Client: How does a binder grip a surface that mixes greasy side chains, an exposed strand and many positive charges? That is the problem posed by this UspA domain-containing protein from the Closterium peracerosum-strigosum-littorale complex.

The target sequence: MTTEVAGRNIVVAVDESDQSFYALQWAFDHIIRKEVDKAILVTVETPITSNAEAFAIPEEDELHVEDDRKQESKSVADRAEAICKDNKVTSVTKIYQGEARGAICQACEENEASMLVIGSHGHGPVKRSFLGSVSDYCSKYARCPVVVIRPKS

My starting minibinder, 88 residues long: SEERRERIIEAFARYAGSDPALRPLLRRYSPESIRLRLRLLVRDGVPMVRATLESDDPDEPIPFLIKTRPLAEVPEEDLRELAELADR

Predicted complex (target, then binder):
Amino acid sequence: MTTEVAGRNIVVAVDESDQSFYALQWAFDHIIRKEVDKAILVTVETPITSNAEAFAIPEEDELHVEDDRKQESKSVADRAEAICKDNKVTSVTKIYQGEARGAICQACEENEASMLVIGSHGHGPVKRSFLGSVSDYCSKYARCPVVVIRPKS
Amino acid sequence: SEERRERIIEAFARYAGSDPALRPLLRRYSPESIRLRLRLLVRDGVPMVRATLESDDPDEPIPFLIKTRPLAEVPEEDLRELAELADR
């Protein structure tokens, strides 16, 4: 008996870019099976306290920098969760700490991902982007296929 | 060229160990625009093969599909078929 009951964990990397959310929605429309698959929505937060420059920042400015980064991560997580609810897909949103390339590969391993979905820039010339560097890195180190989704121009 | 597309899809699916859900995605590539690229590279001293499936039509909303495996783990017959189908 072919069994579609074997749920697959599909990791989707999200950040503040519209491209990443386009990729998330595209995955729900074309890849993720609502009754079988689980979406693992991963975003990465880089801690400011690991930076020696933080000690040179005035305390008031330091608080604003930390608040901005926390607000951005929360906003990404909130938006990703809203999309999951709209698509009625079983999902988990996870915020990893550290450098994005390593954190996303770690998330794939920890969640036994069947595939990694990541957004890209449009159809025009490729811009320098952390999304591109993540896909390059993870294509070398992830044990699963990497699906790079490009928005229509 | 529908036949070529199906050969590419089947060869890539076998190479990637792909999930059945990927086959409908793979069939969204048109026969005229589908491209398979194959690259040899080294990861931590280990020879690797990277296969990339893409569309050269900018109007197609089709993802890049990328899978990298150790060269030693790819059956020689599968590697030969991929190389035959791949763009230079």
């Amino acid at each position: 008996m072919t069994t579609e009951v074997a749920g697959r964990n599909i990791v989707v990397a999200v950040d503040e870019s519209d491209q990443s959310f386009y990729a998330l929605q595209w995955a729900f429309d074309h890849i993720i099976r609502k009754e079988v698959d689980k979406a693992i929505l991963v975003t990465v937060e880089t801690p400011i306290t690991s930076n020696a420059e933080a000690f040179a920042i005035p305390e008031e400015d330091e608080l604003h920098v930390e608040d901005d980064r926390k607000q951005e991560s929360k906003s990404v997580a909130d938006r990703a969760e809203a999309i999951c609810k709209d698509n009625k897909v079983t999902s988990v949103t996870k915020i990893y700490q550290g450098e994005a390339r390593g954190a996303i590969c770690q998330a794939c391993e920890e969640n036994e991902a069947s595939m990694l979905v990541i957004g890209s820039h449009g159809h025009g010339p490729v811009k320098r982007s952390f999304l591109g560097s993540v896909s390059d890195y993870c294509s070398k180190y992830a044990r699963c296929p990497v699906v790079v989704i490009r928005p229509k121009s | 060229s529908e036949e070529r597309r199906e050969r590419i899809i089947e060869a890539f699916a076998r190479y990637a160990g792909s999930d059945p859900a990927l086959r409908p995605l793979l069939r969204r590539y048109s026969p005229e625009s589908i491209r398979l690229r194959l690259r040899l590279l080294v990861r931590d001293g280990v020879p690797m093969v990277r296969a990339t499936l893409e569309s050269d039509d900018p109007d197609e909303p089709i993802p890049f599909l990328i899978k990298t495996r150790p060269l030693a783990e790819v059956p020689e017959e599968d590697l030969r078929e991929l190389a035959e189908l791949a763009d230079r």

Consultant: It has to cover the hydrophobic groups while giving buried polar ones a partner. All structures and outcomes here are computed, with no experimental confirmation.

Initially, the binder's third strand pairs with the target's, F64 to V148 and I66 to V146, while its second helix lies against target W26, H30 and I31. Each design is compared with the template, the best so far.

Client: How would you tag L25→V + D44→F: better, worse or a tie?

Consultant: Far worse, by prediction. Binder L25, in the second helix, rests on target W26 and I31, and loop residue D44 grazes Y141. The variant has no reliable docking. Valine's shorter reach and lower helix propensity could matter, but so could the bulky phenylalanine.

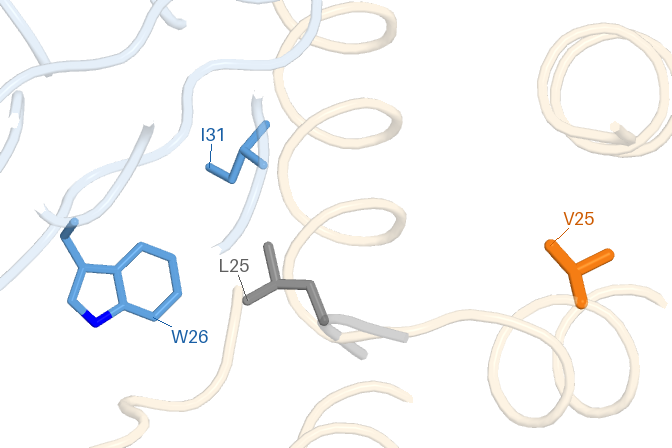
L25→V laid onto the template's pose by target W26 and I31, with the old side chain gray, the new orange and target residues blue. Throughout, dashed lines are the polar contacts of just the one model drawn; a bond that most other predictions lack is treated as absent in the text.

Client: What's the likely effect of L25→K + I66→L + K67→Y?

Consultant: Likely a large loss in binding, with no dependable pose. Lysine brings charge to the hydrophobic W26/I31 patch. On the binder's third strand, I66 lies against target S139, and K67 hydrogen-bonds to the backbone of target R143 and touches P145. Any of the three changes could be responsible.

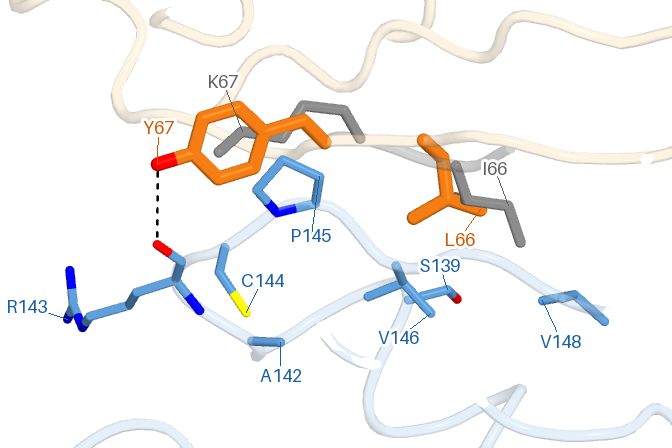
K67→Y and I66→L near target S139, R143, P145 and V146.

Client: How does binding shift, if at all, with A21→G + P58→Q + F64→L?

Consultant: It is predicted to shift far downward, and the docking becomes uncertain. Binder A21 and P58 make only glancing contacts, whereas F64 covers target V148 and R150. Leucine offers less surface, but glycine may also loosen the second helix, and losing proline may slacken the loop.

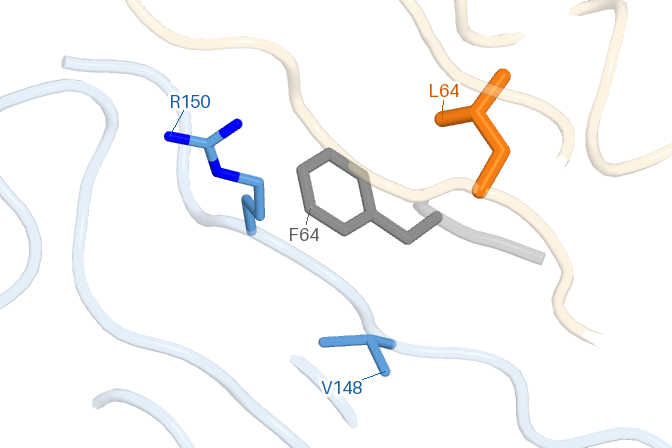
F64→L laid onto the template's pose beside target V148 and R150.

Client: Is K67→E an improvement or a regression?

Consultant: A predicted regression, with no trustworthy pose. Glutamate cannot donate a side-chain hydrogen bond as lysine can, which may explain why it suits the backbone of target R143 poorly, even on a positively charged surface.

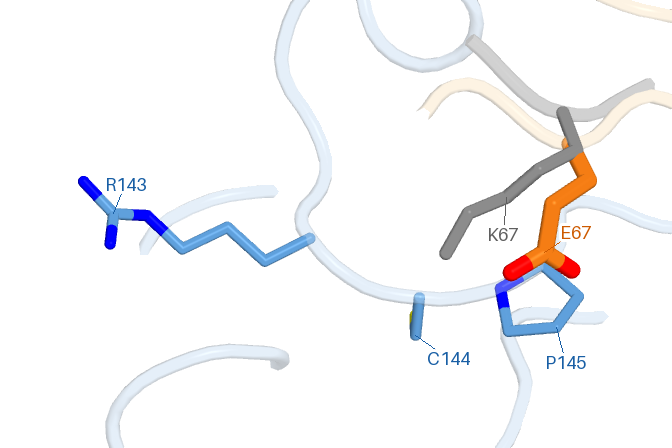
K67→E beside target R143, C144 and P145.

Client: Better, worse or a tie for L22→M?

Consultant: Better in the prediction, so it becomes the template. This second-helix residue touches target M115 before and after, and neighbouring binder A21 gains contact with target R33. Flexible methionine may let the helix settle more comfortably.

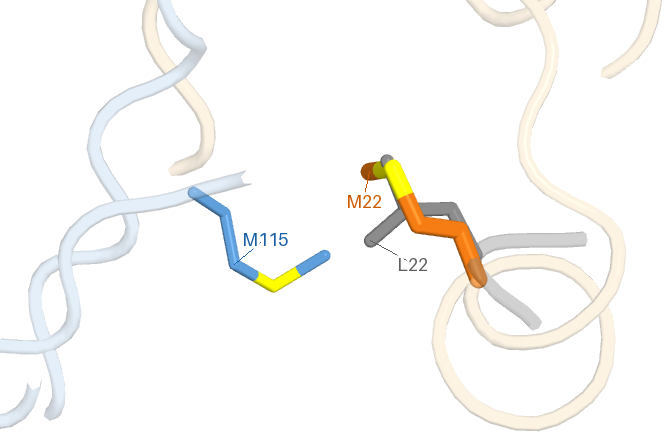
L22→M next to target M115.

Client: What should I expect from I62→D?

Consultant: Likely a large loss in binding, with no convincing docking. Binder I62 sits in the loop before the third strand and has no persistent target contact, so the contacts don't explain this.

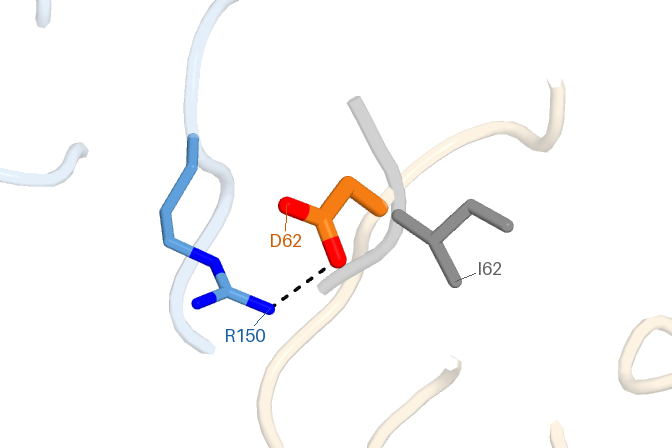
I62→D near target R150.

Client: Which way does binding move with R50→D + E60→D?

Consultant: Upward, by prediction, and both changes enter the template. Binder position 50, on the second strand, gives up a faint contact with target S139. Loop position 60, previously unengaged, forms a backbone hydrogen bond with target R150, and binder F64 gains contact with R128. Less positive charge may suit this basic surface, though neither change is isolated.

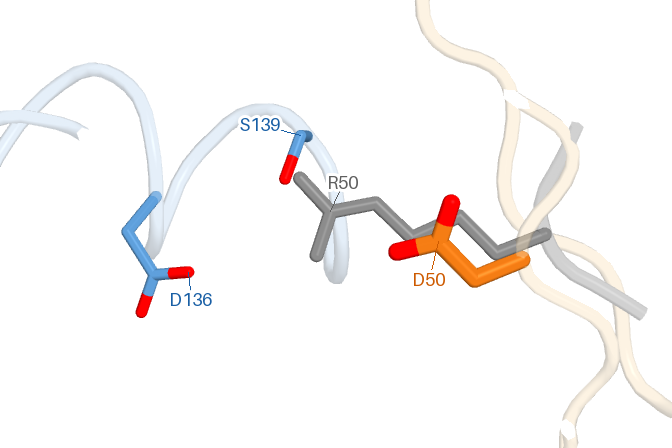
R50→D near target D136 and S139.

Client: Does R39→E + E54→D improve on the template or regress?

Consultant: It regresses sharply in the prediction. These residues, on the binder's first and second strands, lose light contacts with target S129 and R128 respectively. Binder F64 also comes off R128 and R150, though A16 gains P145. The changes may disturb how the sheet sits; simply adding negative charge seems insufficient.

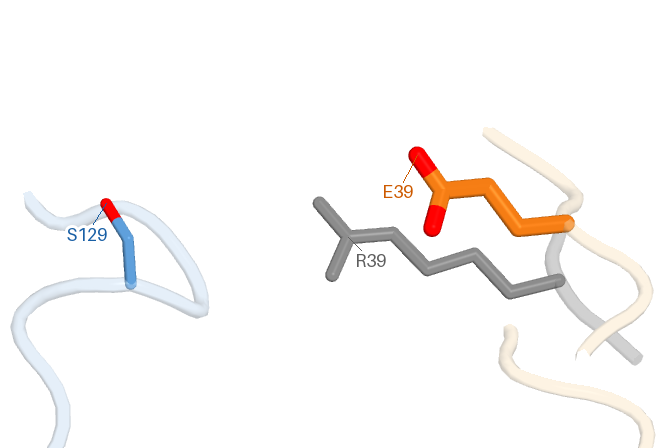
R39→E near target S129.

Client: Which tag fits A16→V + F64→T?

Consultant: A predicted tie, so the template stays. Position 16, in the binder's first helix, skims target P145 either way. Threonine gives up phenylalanine's packing against target K127, R128, L131, V148 and R150, yet keeps the backbone bond to V148. Strand pairing may matter more than the ring here, and threonine favors strands, although valine could be compensating.

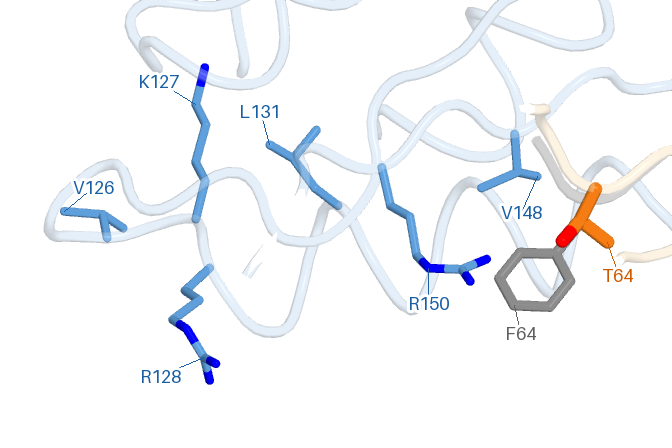
F64→T among target K127, R128, L131, V148 and R150.

Client: What's the likely result of R35→Y + R37→E + I66→F?

Consultant: Likely a loss in binding. Positions 35 and 37, on the binder's first strand, stay off the target. F66 keeps the backbone bond to target V146 and packs there instead of on S139. The second helix gains contacts, but binder P63 loses target W26 and V147, and F64 loses R150. The larger ring may displace its strand, though the other changes could contribute.

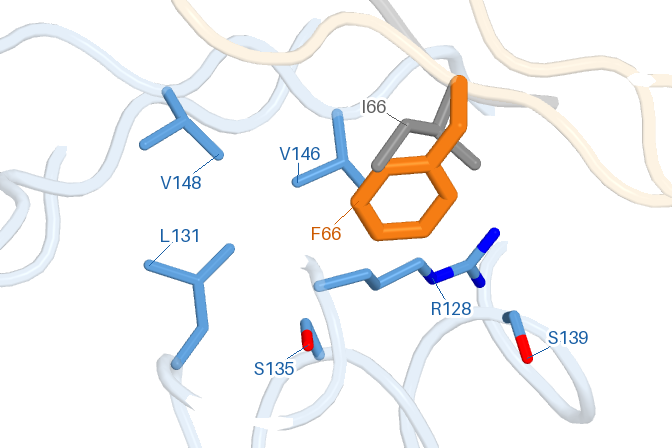
I66→F near target S139, V146 and V148.

Client: Can you tell me how binding shifts with V42→E + D50→Q + I62→D?

Consultant: It is predicted to shift upward, and all three are carried forward. Binder Q50 hydrogen-bonds to target S139, which the shorter aspartate does not. Position 62 goes from brushing target R150 to a backbone hydrogen bond with it. Position 42, on the first strand, stays clear, while binder L41 gains K140 and R28 gains W26. I62→D alone fares badly on an earlier template, so its effect seems to depend on context.

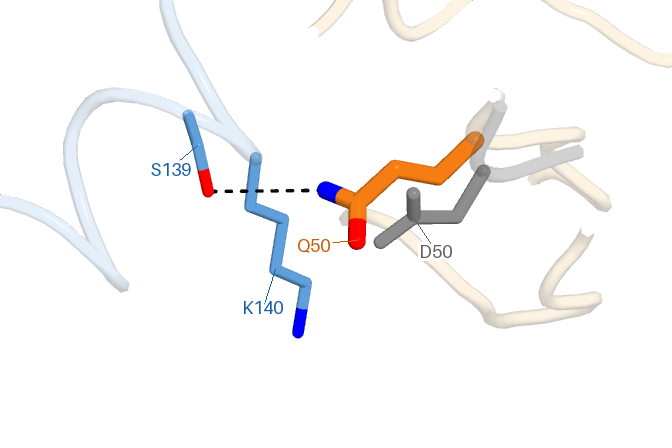
D50→Q beside target S139 and K140.

Client: Improvement or regression for A13→L + P61→A + F64→E?

Consultant: A large predicted regression. Binder E64 keeps the strand pairing and forms a salt bridge with target R150, but no longer packs on L131 and V148. Loop residue 61 trades light contact with W26 and R150 for K152, and first-helix position 13 stays unengaged. The binder shifts, losing the D60–R150 bond and P63's contact with I149. Charge beside hydrophobic residues, or a loop freed of proline, may outweigh the salt bridge.

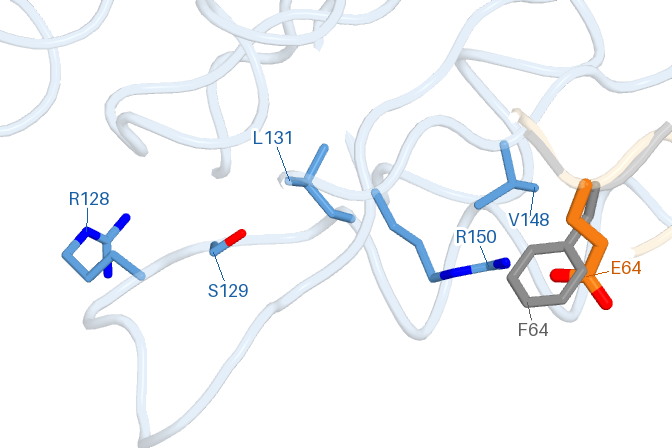
F64→E near target L131, V148 and R150.

Client: Is A16→G + A21→V + L25→K better, worse or a tie?

Consultant: Predicted to be worse. Binder K25 leaves target W26 and I31 for H30. G16 still skims P145, and V21 adds R33 to its R8 contact. Binder M22 and D44 gain contacts, but R28 loses W26, P63 loses V147 and D60 loses R150. Uncovering the hydrophobic patch is a plausible cause, though glycine and valine can also weaken helices.

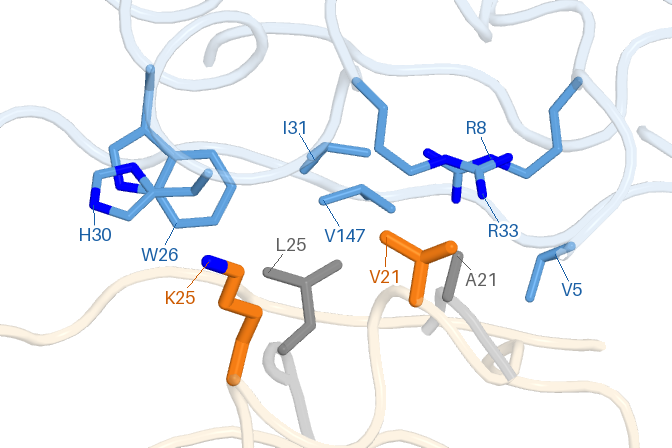
A21→V and L25→K near target R8, W26, H30, I31 and R33.

Client: What is D44→I + D59→E likely to do?

Consultant: Likely cause a large loss in binding, leaving no credible pose. Both are binder loop residues: D44 only brushes target Y141, and D59 has no lasting contact. The interface offers little explanation, though aspartates often stabilize turns.

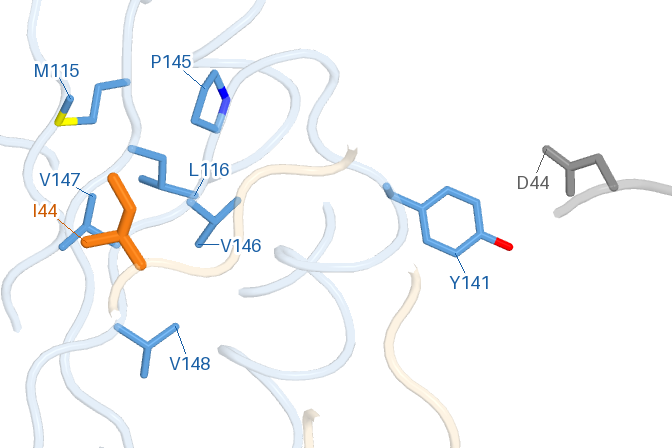
D44→I laid onto the template's pose near target Y141 and P145.

Client: Does binding shift with R43→Y + D57→E + F64→L?

Consultant: Downward, by prediction. Binder Y43, on the first strand, keeps contact with target Y141 and removes a positive charge near R143. Loop residue 57 drifts from R150 toward R128. L64 retains V148 and R150 but loses L131. Despite new contacts from binder P61 and T68, the Q50–S139 and D60–R150 bonds disappear, as does K67's contact with C144. Given threonine's tie, smaller size at 64 is an incomplete explanation.

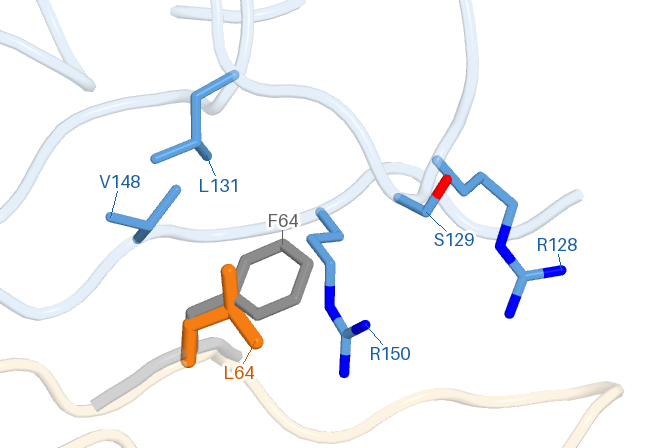
F64→L near target L131, V148 and R150.

Client: Is R43→L a step forward or back?

Consultant: Neither; it is predicted to perform on par, and the template stays. Leucine keeps target Y141, adds K140 and removes the like charge near R143. Binder T68 also gains K140, but D60 loses its bond to R150. Those effects may cancel.

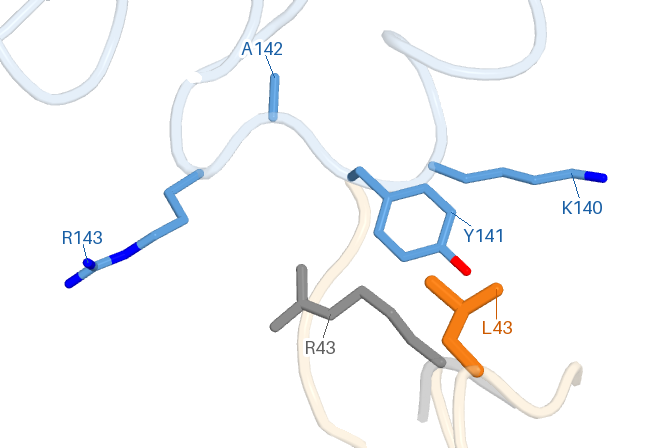
R43→L beside target K140, Y141 and R143.

Client: How would you tag D19→S + L25→K + R28→Y?

Consultant: Far worse in the prediction, with no reliable docking. Serine cannot keep the salt bridge from binder loop residue D19 to target R8, while both helix changes alter residues resting on W26. These effects can't be separated.

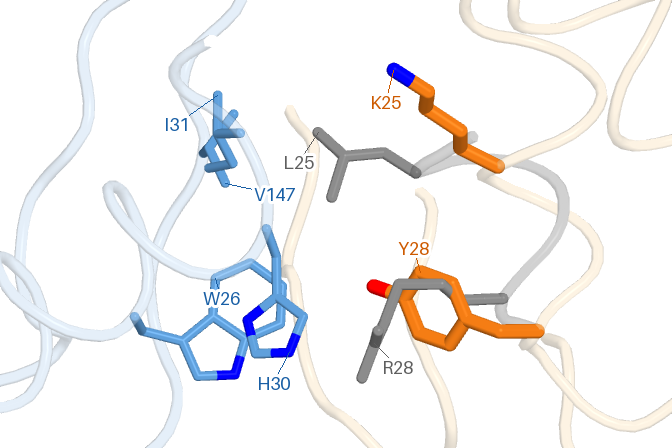
L25→K and R28→Y laid onto the template's pose near target W26, H30 and I31.

Client: Which design is best overall?

Consultant: The one carrying L22→M + V42→E + R50→Q + E60→D + I62→D. It is predicted to bind far better than the start, with a confidently modelled interface.

Its sequence: SEERRERIIEAFARYAGSDPAMRPLLRRYSPESIRLRLRLLERDGVPMVQATLESDDPDDPDPFLIKTRPLAEVPEEDLRELAELADR

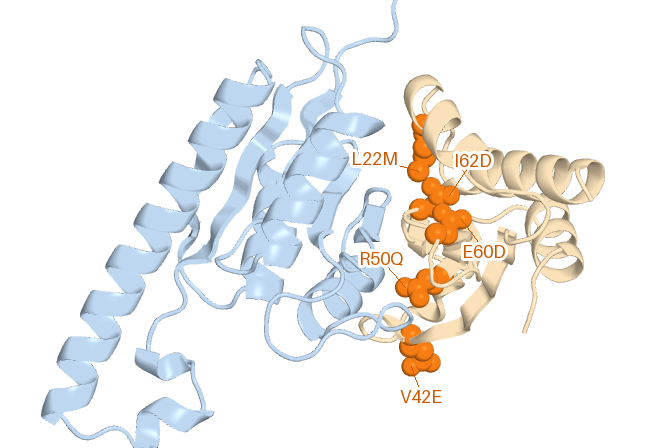
The final complex, with the target pale blue, the binder pale orange and side chains that differ from the start as orange spheres.

Client: So what does this target want from a binder?

Consultant: The predictions favor backbone pairing from binder positions 64 and 66 to target V148 and V146, flanked by hydrophobic packing: P63 on W26, V147 and I149, L65 on V147, and L25 on W26 and I31. Methionine is preferred to leucine at 22, where it ends up against target P145. Isoleucine at 66 and lysine at 67 are worth keeping, while 64 appears to accept phenylalanine or threonine, and 43 arginine or leucine.

Around that core, they favor well-placed polar partners: binder D19 for target R8, R39 for D136, Q50 for S139, and the D60/D62 loop for backbone hydrogen bonds with R150.

They disfavor glutamate at 67. Designs with lysine or valine at 25, leucine or glutamate at 64, or a hydrophobic residue at 44 also fare poorly, though always alongside other changes. Despite the target's positive charge, adding acidic residues does not reliably improve predicted binding.